Target: HicB-like antitoxin of toxin-antitoxin system domain-containing protein, from Candidatus Kaiserbacteria.

Target sequence: MKKKKILDFSVVFEPEKRRGYSVYVPTLPGCVTQGKNFEHAQKMAKEAILVYLEELAARREPVPAIDERPIVSSVAVDLAEVRR

Starting binder sequence: GLEEVLERYREDKRNNQRLFVRLKERRARRGMGGKEEREEVEELFKRNAKIIFKRFLRRVREEEEEEEEQ

The predicted pose of the binder on its target:
Amino acid sequence: MKKKKILDFSVVFEPEKRRGYSVYVPTLPGCVTQGKNFEHAQKMAKEAILVYLEELAARREPVPAIDERPIVSSVAVDLAEVRR
Amino acid sequence: GLEEVLERYREDKRNNQRLFVRLKERRARRGMGGKEEREEVEELFKRNAKIIFKRFLRRVREEEEEEEEQ
């Protein structure tokens, strides 16, 4: 049984004007794809990442450091506090 | 600066082309290498090139805004 190693990649899904999502992986330069809906975009993202990792392996390049997950949050500001 | 944004764009384009060669190979190994599937991969390559270009333009605009703030 193969030893299991799970790598987590942050993935950005941007809604497109008509339908579907553009997809990119911030830590993997040029790793982009798209899907016609969110479920399809998730499947496409997995495939794109796997293909990217296969290319890195073929070129004997390391996987970029992805040990830390980015934190996404919000900060509320009151425009009344902005001068002029 | 702008030179870093241009180099990132060039890197993204190179990686996109390499990925599509390998994507075709991977899909063929999984029995998804027929004519219609290859045409879908080619269309995906074109659309992904547009995504890479849009992200490049966004970075250029962000760099220009930072320069204007100085």
């Amino acid at each position: 049984m193969k030893k299991k190693k799970i790598l987590d990649f942050s993935v950005v899904f941007e809604p497109e004007k008509r339908r579907g999502y553009s997809v990119y992986v911030p830590t993997l330069p040029g790793c982009v794809t798209q899907g016609k809906n969110f479920e399809h975009a998730q499947k496409m993202a997995k495939e794109a990442i796997l293909v990217y990792l296969e290319e890195l392996a073929a070129r004997r390049e390391p996987v970029p450091a992805i040990d830390e997950r980015p934190i996404v949050s919000s900060v509320a500001v009151d425009l009344a506090e902005v001068r002029r | 600066g702008l030179e870093e944004v241009l180099e990132r764009y060039r890197e993204d384009k190179r990686n996109n082309q390499r990925l599509f060669v390998r994507l075709k190979e991977r899909r063929a190994r999984r029995g998804m290498g027929g004519k219609e599937e290859r045409e879908e991969v080619e269309e995906l390559f074109k659309r992904n090139a547009k995504i890479i270009f849009k992200r490049f333009l966004r970075r250029v605009r962000e760099e220009e805004e930072e320069e204007e703030e100085q």

All structures and binding outcomes below were computed rather than measured.

## Variant 1

Introduced into the binder, R18->E, L19->W and I51->K greatly compromised predicted affinity. No reliable complex emerged. Binder R18 had contacted target E55 and R59, L19 target V51 and Y52, and I51 target S22 and V32. Added bulk or charge at the hydrophobic contacts may have been responsible.

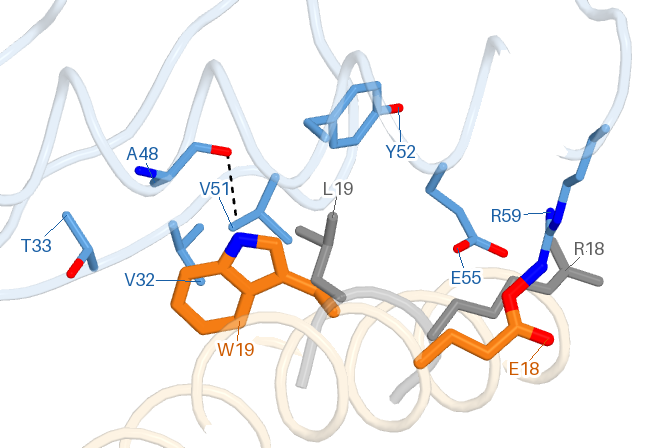
L19->W and R18->E near target V51, Y52, E55 and R59, with old side chains gray, new ones orange and target residues blue. The close-ups each come from a single predicted structure, whose polar contacts are dashed; the text counts only contacts that most of the models share.

## Variant 2

The N15->H, R22->P, R55->H variant fell far below the incumbent in predicted binding. Its placement was uncertain. Binder N15 had hydrogen-bonded to target Y52 and the P29 backbone, R22 had paired with target E55, and R55 had touched target Y24. Proline may also have disrupted helix 1.

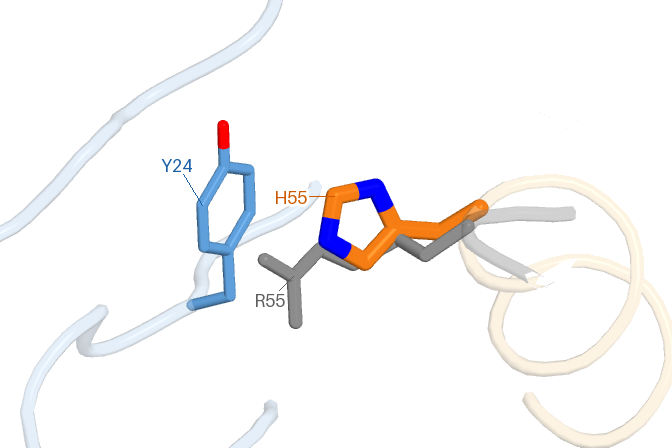
R55->H near target Y24, overlaid on the earlier pose.

## Variant 3

The R26->Y variant was a keeper, with better predicted binding. In helix 1, arginine had touched target L50 and formed a salt bridge with E54; tyrosine lay against target E47, V51 and E54, plausibly giving this helix broader nonpolar cover. Binder N16 also gained a hydrogen bond to the target G30 backbone, and binder I51 reached target Q34. This became the incumbent.

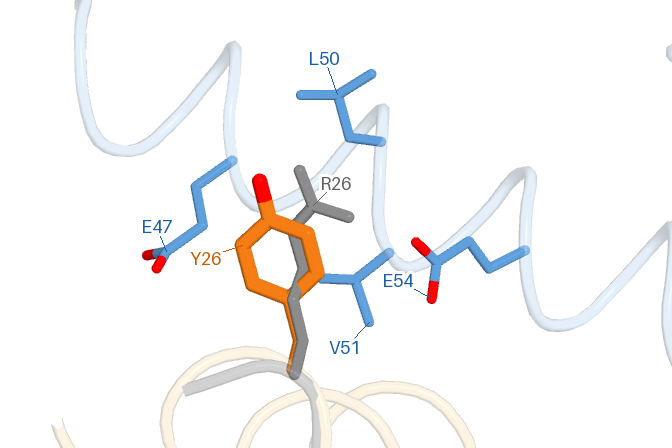
R26->Y beside target E47, L50, V51 and E54.

## Variant 4

Introducing L44->T lowered predicted affinity. Leucine, in helix 2, had rested against target M44, which the shorter, more polar threonine apparently could not reach. Binder R55 gained a hydrogen bond to target Y24, but binder N16 lost its bond to target G30.

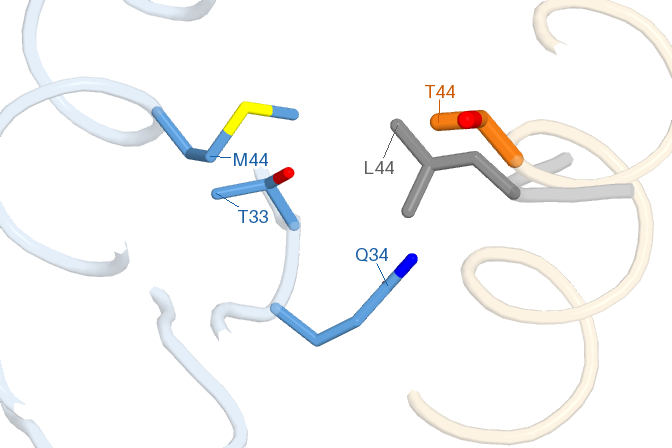
L44->T near target T33, Q34 and M44.

## Variant 5

With D12->S, R18->E and L19->F, modelled binding greatly underperformed the incumbent. No dependable pose was found. Binder D12 had hydrogen-bonded to the target G30 backbone, and L19 had nestled among target A48, V51 and Y52. As in variant 1, an aromatic at binder position 19 accompanied the charge reversal at 18, so their effects were inseparable.

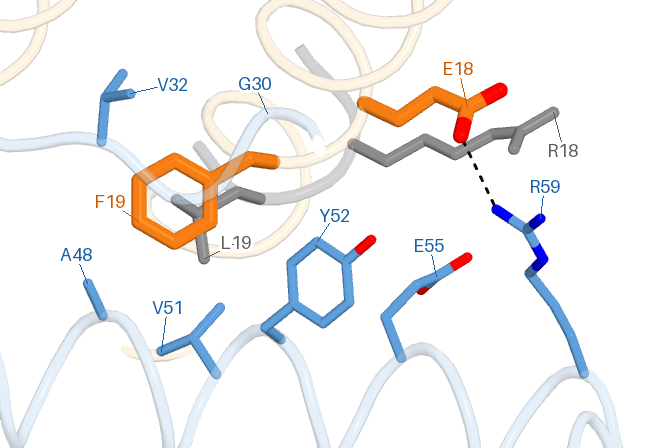
L19->F and R18->E near target A48, V51, Y52, E55 and R59.

## Variant 6

The R22->Q, L23->I, I52->Y variant was dropped, with far weaker predicted binding. Its pose was unresolved. Glutamine could not reproduce binder R22's salt bridge with target E55, while the other swaps reshaped side chains that had met target E47 and V51 (L23) and V32 (I52).

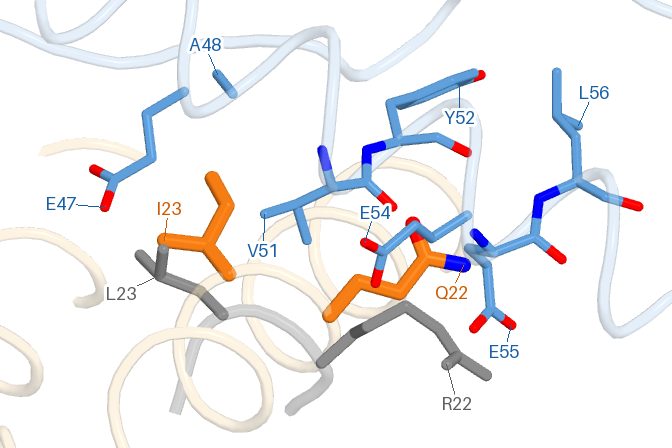
R22->Q and L23->I near target E47, V51, E54 and E55, overlaid on the earlier pose.

## Variant 7

On its own, N48->D sharply reduced predicted affinity. No credible complex remained. The helix 2 asparagine had contacted target strand residue V32 and hydrogen-bonded to its backbone. Aspartate lacks the amide donor and adds negative charge, either of which may have been costly in this background.

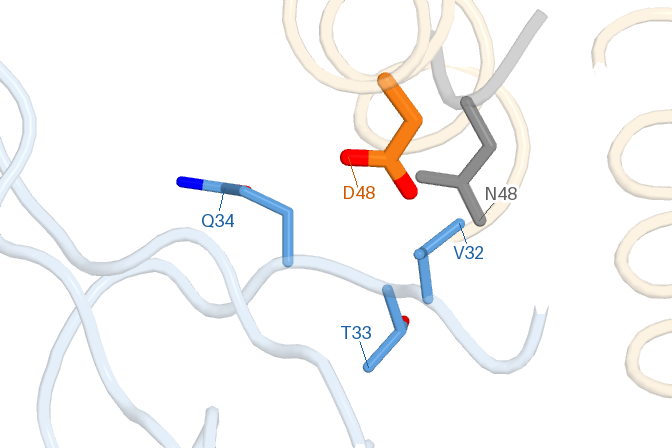
N48->D beside target V32, T33 and Q34.

## Variant 8

Predicted binding of the R22->N, I51->V, R58->N variant trailed the incumbent by a wide margin. Docking was uncertain. The swaps removed the arginines paired with target E55 and E14 and shortened a side chain touching target S22, V32 and Q34; any of these could have contributed.

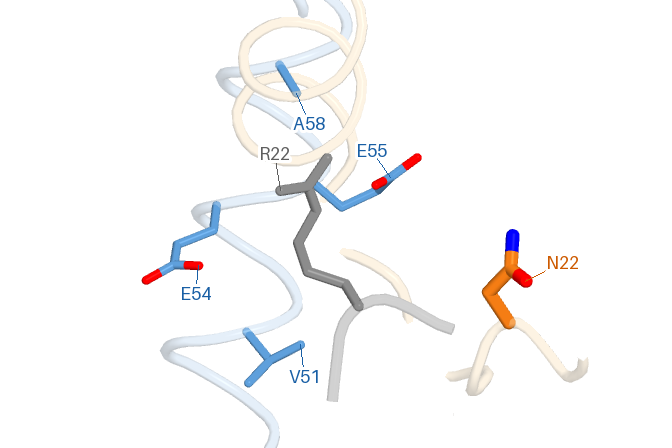
R22->N near target V51, E54, E55 and A58, overlaid on the earlier pose.

## Variant 9

The L23->F, L44->M, N48->D variant was discarded, with much poorer predicted binding. No trustworthy pose emerged. The binder leucines had contacted target E47 and V51 (L23) and M44 (L44), but N48->D had been as damaging alone, so the leucine swaps could not be judged.

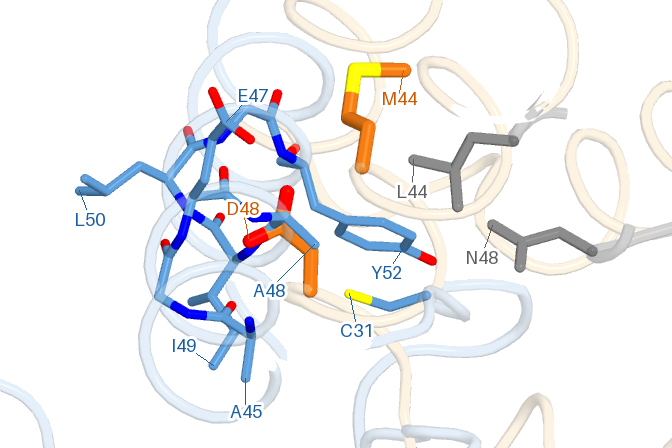
N48->D and L44->M with target C31 and A45 through Y52, overlaid on the earlier pose.

## Variant 10

Introduced together, F20->Y, E25->V and L44->E severely compromised predicted affinity. The complex was poorly defined. Of the original residues, only L44 had consistently touched the target, making a charge beside target M44 the likeliest cause, although this was not isolated.

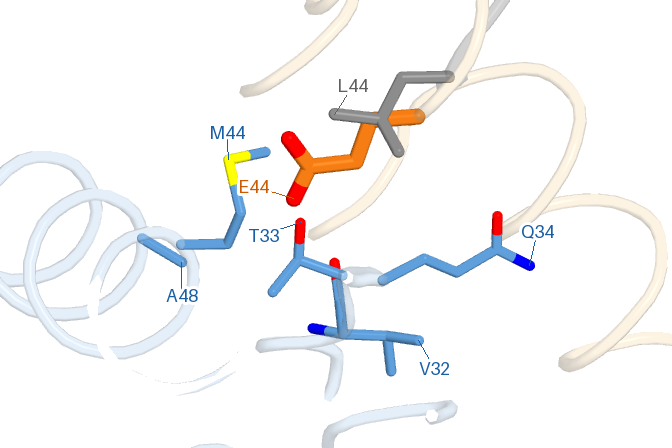
L44->E near target T33, Q34 and M44, overlaid on the earlier pose.

## Variant 11

The L23->I, R47->K, R55->S variant was predicted to bind far less well than the incumbent. Isoleucine kept target V51 but lost E47, lysine touched target Q34 without arginine's hydrogen bond, and serine lost target Y24. Binder L44 gained target T33, but binder N16 and R58 lost their bonds to target G30 and E14. The losses probably accumulated across both helices.

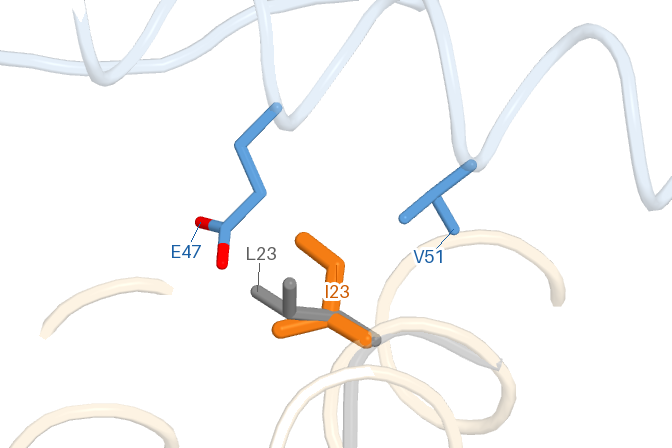
L23->I beside target E47 and V51.

## Variant 12

The L23->V, L44->I, N48->D variant was set aside, with much weaker computed binding. It could not be placed reliably. Beta-branched residues replaced the leucines facing target V51 and M44 and may have suited the helices less well, but N48->D again obscured their effect.

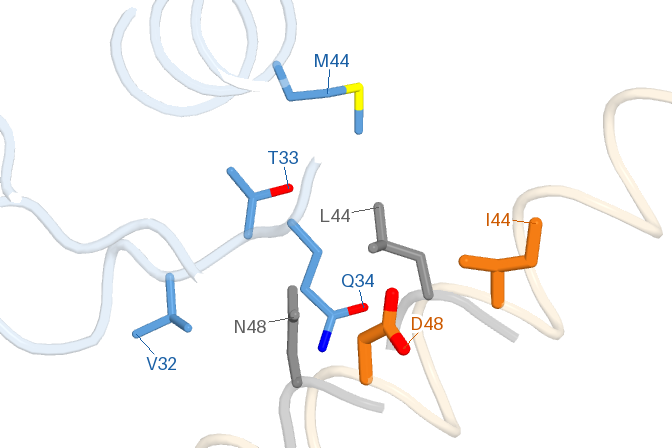
N48->D and L44->I near target V32, T33, Q34 and M44, overlaid on the earlier pose.

## Variant 13

Introducing L19->P, R27->M and L44->K greatly lowered predicted affinity. No convincing pose survived. Proline probably distorted helix 1 opposite target A48, V51 and Y52, methionine could not keep the salt bridge to target E47, and lysine put a charge where leucine had met target M44.

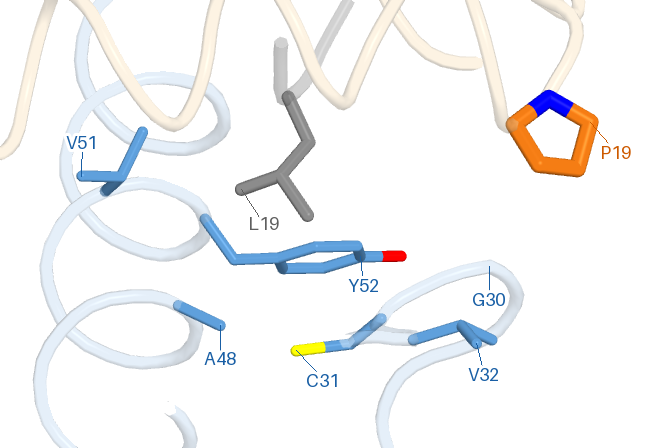
L19->P near target A48, V51 and Y52, overlaid on the earlier pose.

## Variant 14

Predicted binding of the L23->F variant roughly paralleled the incumbent. Phenylalanine touched target E47 and V51, as leucine had, suggesting room for a ring but no benefit from one. Binder I51 lost contact with target Q34. The swap was not retained.

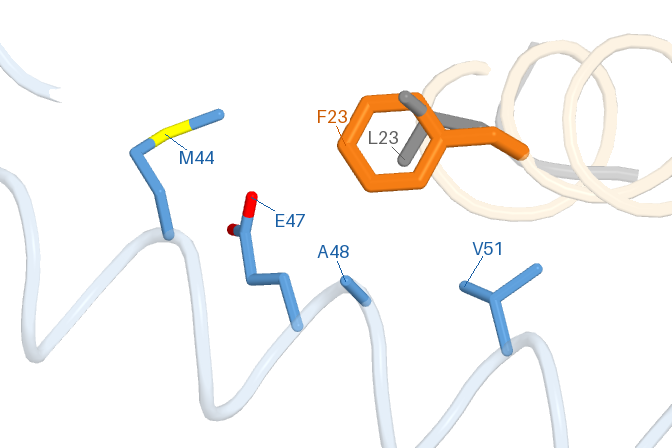
L23->F near target M44, E47, A48 and V51.

## Variant 15

The K24->E variant was dropped, with far worse predicted binding. Neither side chain made lasting contact with the target, and only binder N16's hydrogen bond to target G30 was lost, so the contacts explained little. Long-range repulsion from the glutamate-rich target helix was one possibility.

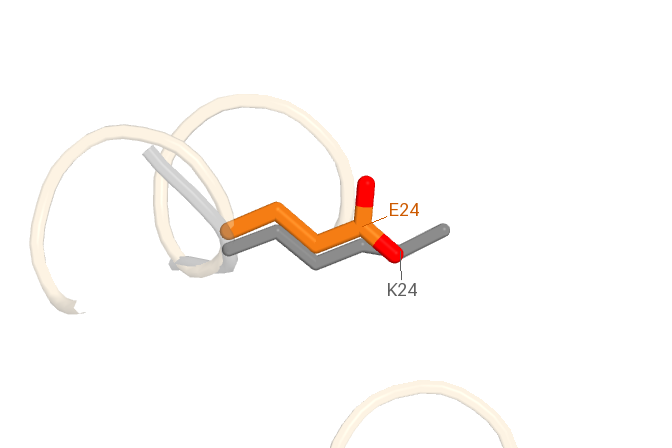
K24->E, with no target residue near enough to be drawn.

## Variant 16

Introduced into the binder, D12->Q, N48->D and K54->R improved predicted affinity. Glutamine lost the hydrogen bond to target G30 but touched both P29 and G30. Aspartate lay against target V32 without the backbone bond. Arginine formed a salt bridge with target E16, where lysine had made no persistent contact. That bridge, or removal of the negative charge at binder position 12, may have offset N48->D, but no swap could be credited individually. All three were kept.

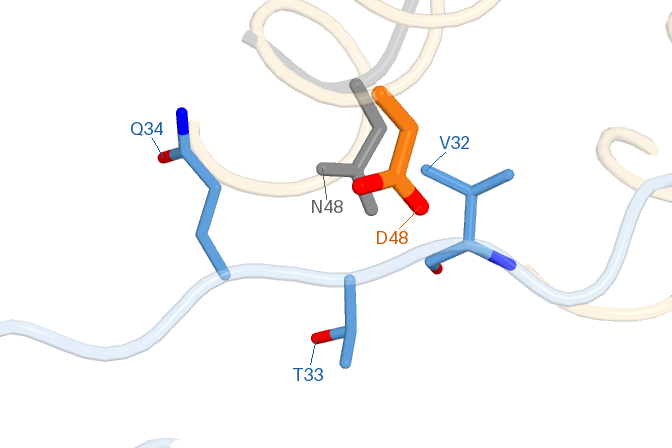
N48->D beside target V32, T33 and Q34.

## Design requirements

Variant 16, carrying D12->Q, R26->Y, N48->D and K54->R, was the best overall, with a confidently modelled interface and far better predicted binding than the start.

Final binder sequence: GLEEVLERYREQKRNNQRLFVRLKEYRARRGMGGKEEREEVEELFKRDAKIIFRRFLRRVREEEEEEEEQ

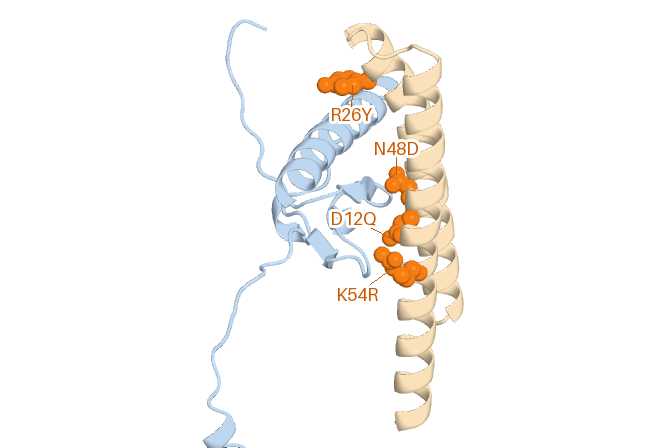
The final complex, with the target pale blue, the binder pale orange and the changed side chains as orange spheres.

The predictions favored a hydrophobic center: binder L19, L23 (or phenylalanine) and Y26 around target V51, L44 against target M44, and I51 and I52 over target V32. Polar binder residues completed the fit, with Q12, N15 and N16 at the target P29–G30 loop and R47 bonded to target Q34. Binder arginines 22, 27, 29, 54 and 58 paired with target glutamates 55, 47, 54, 16 and 14, respectively, although most were never tested singly.

The predictions disfavored threonine at binder position 44, glutamate at 24, and aspartate at 48 without its companion swaps. On evidence from combined swaps only, they also argued against helix prolines, aromatics at binder position 19, charges at the hydrophobic contacts and loss of the salt-bridging arginines.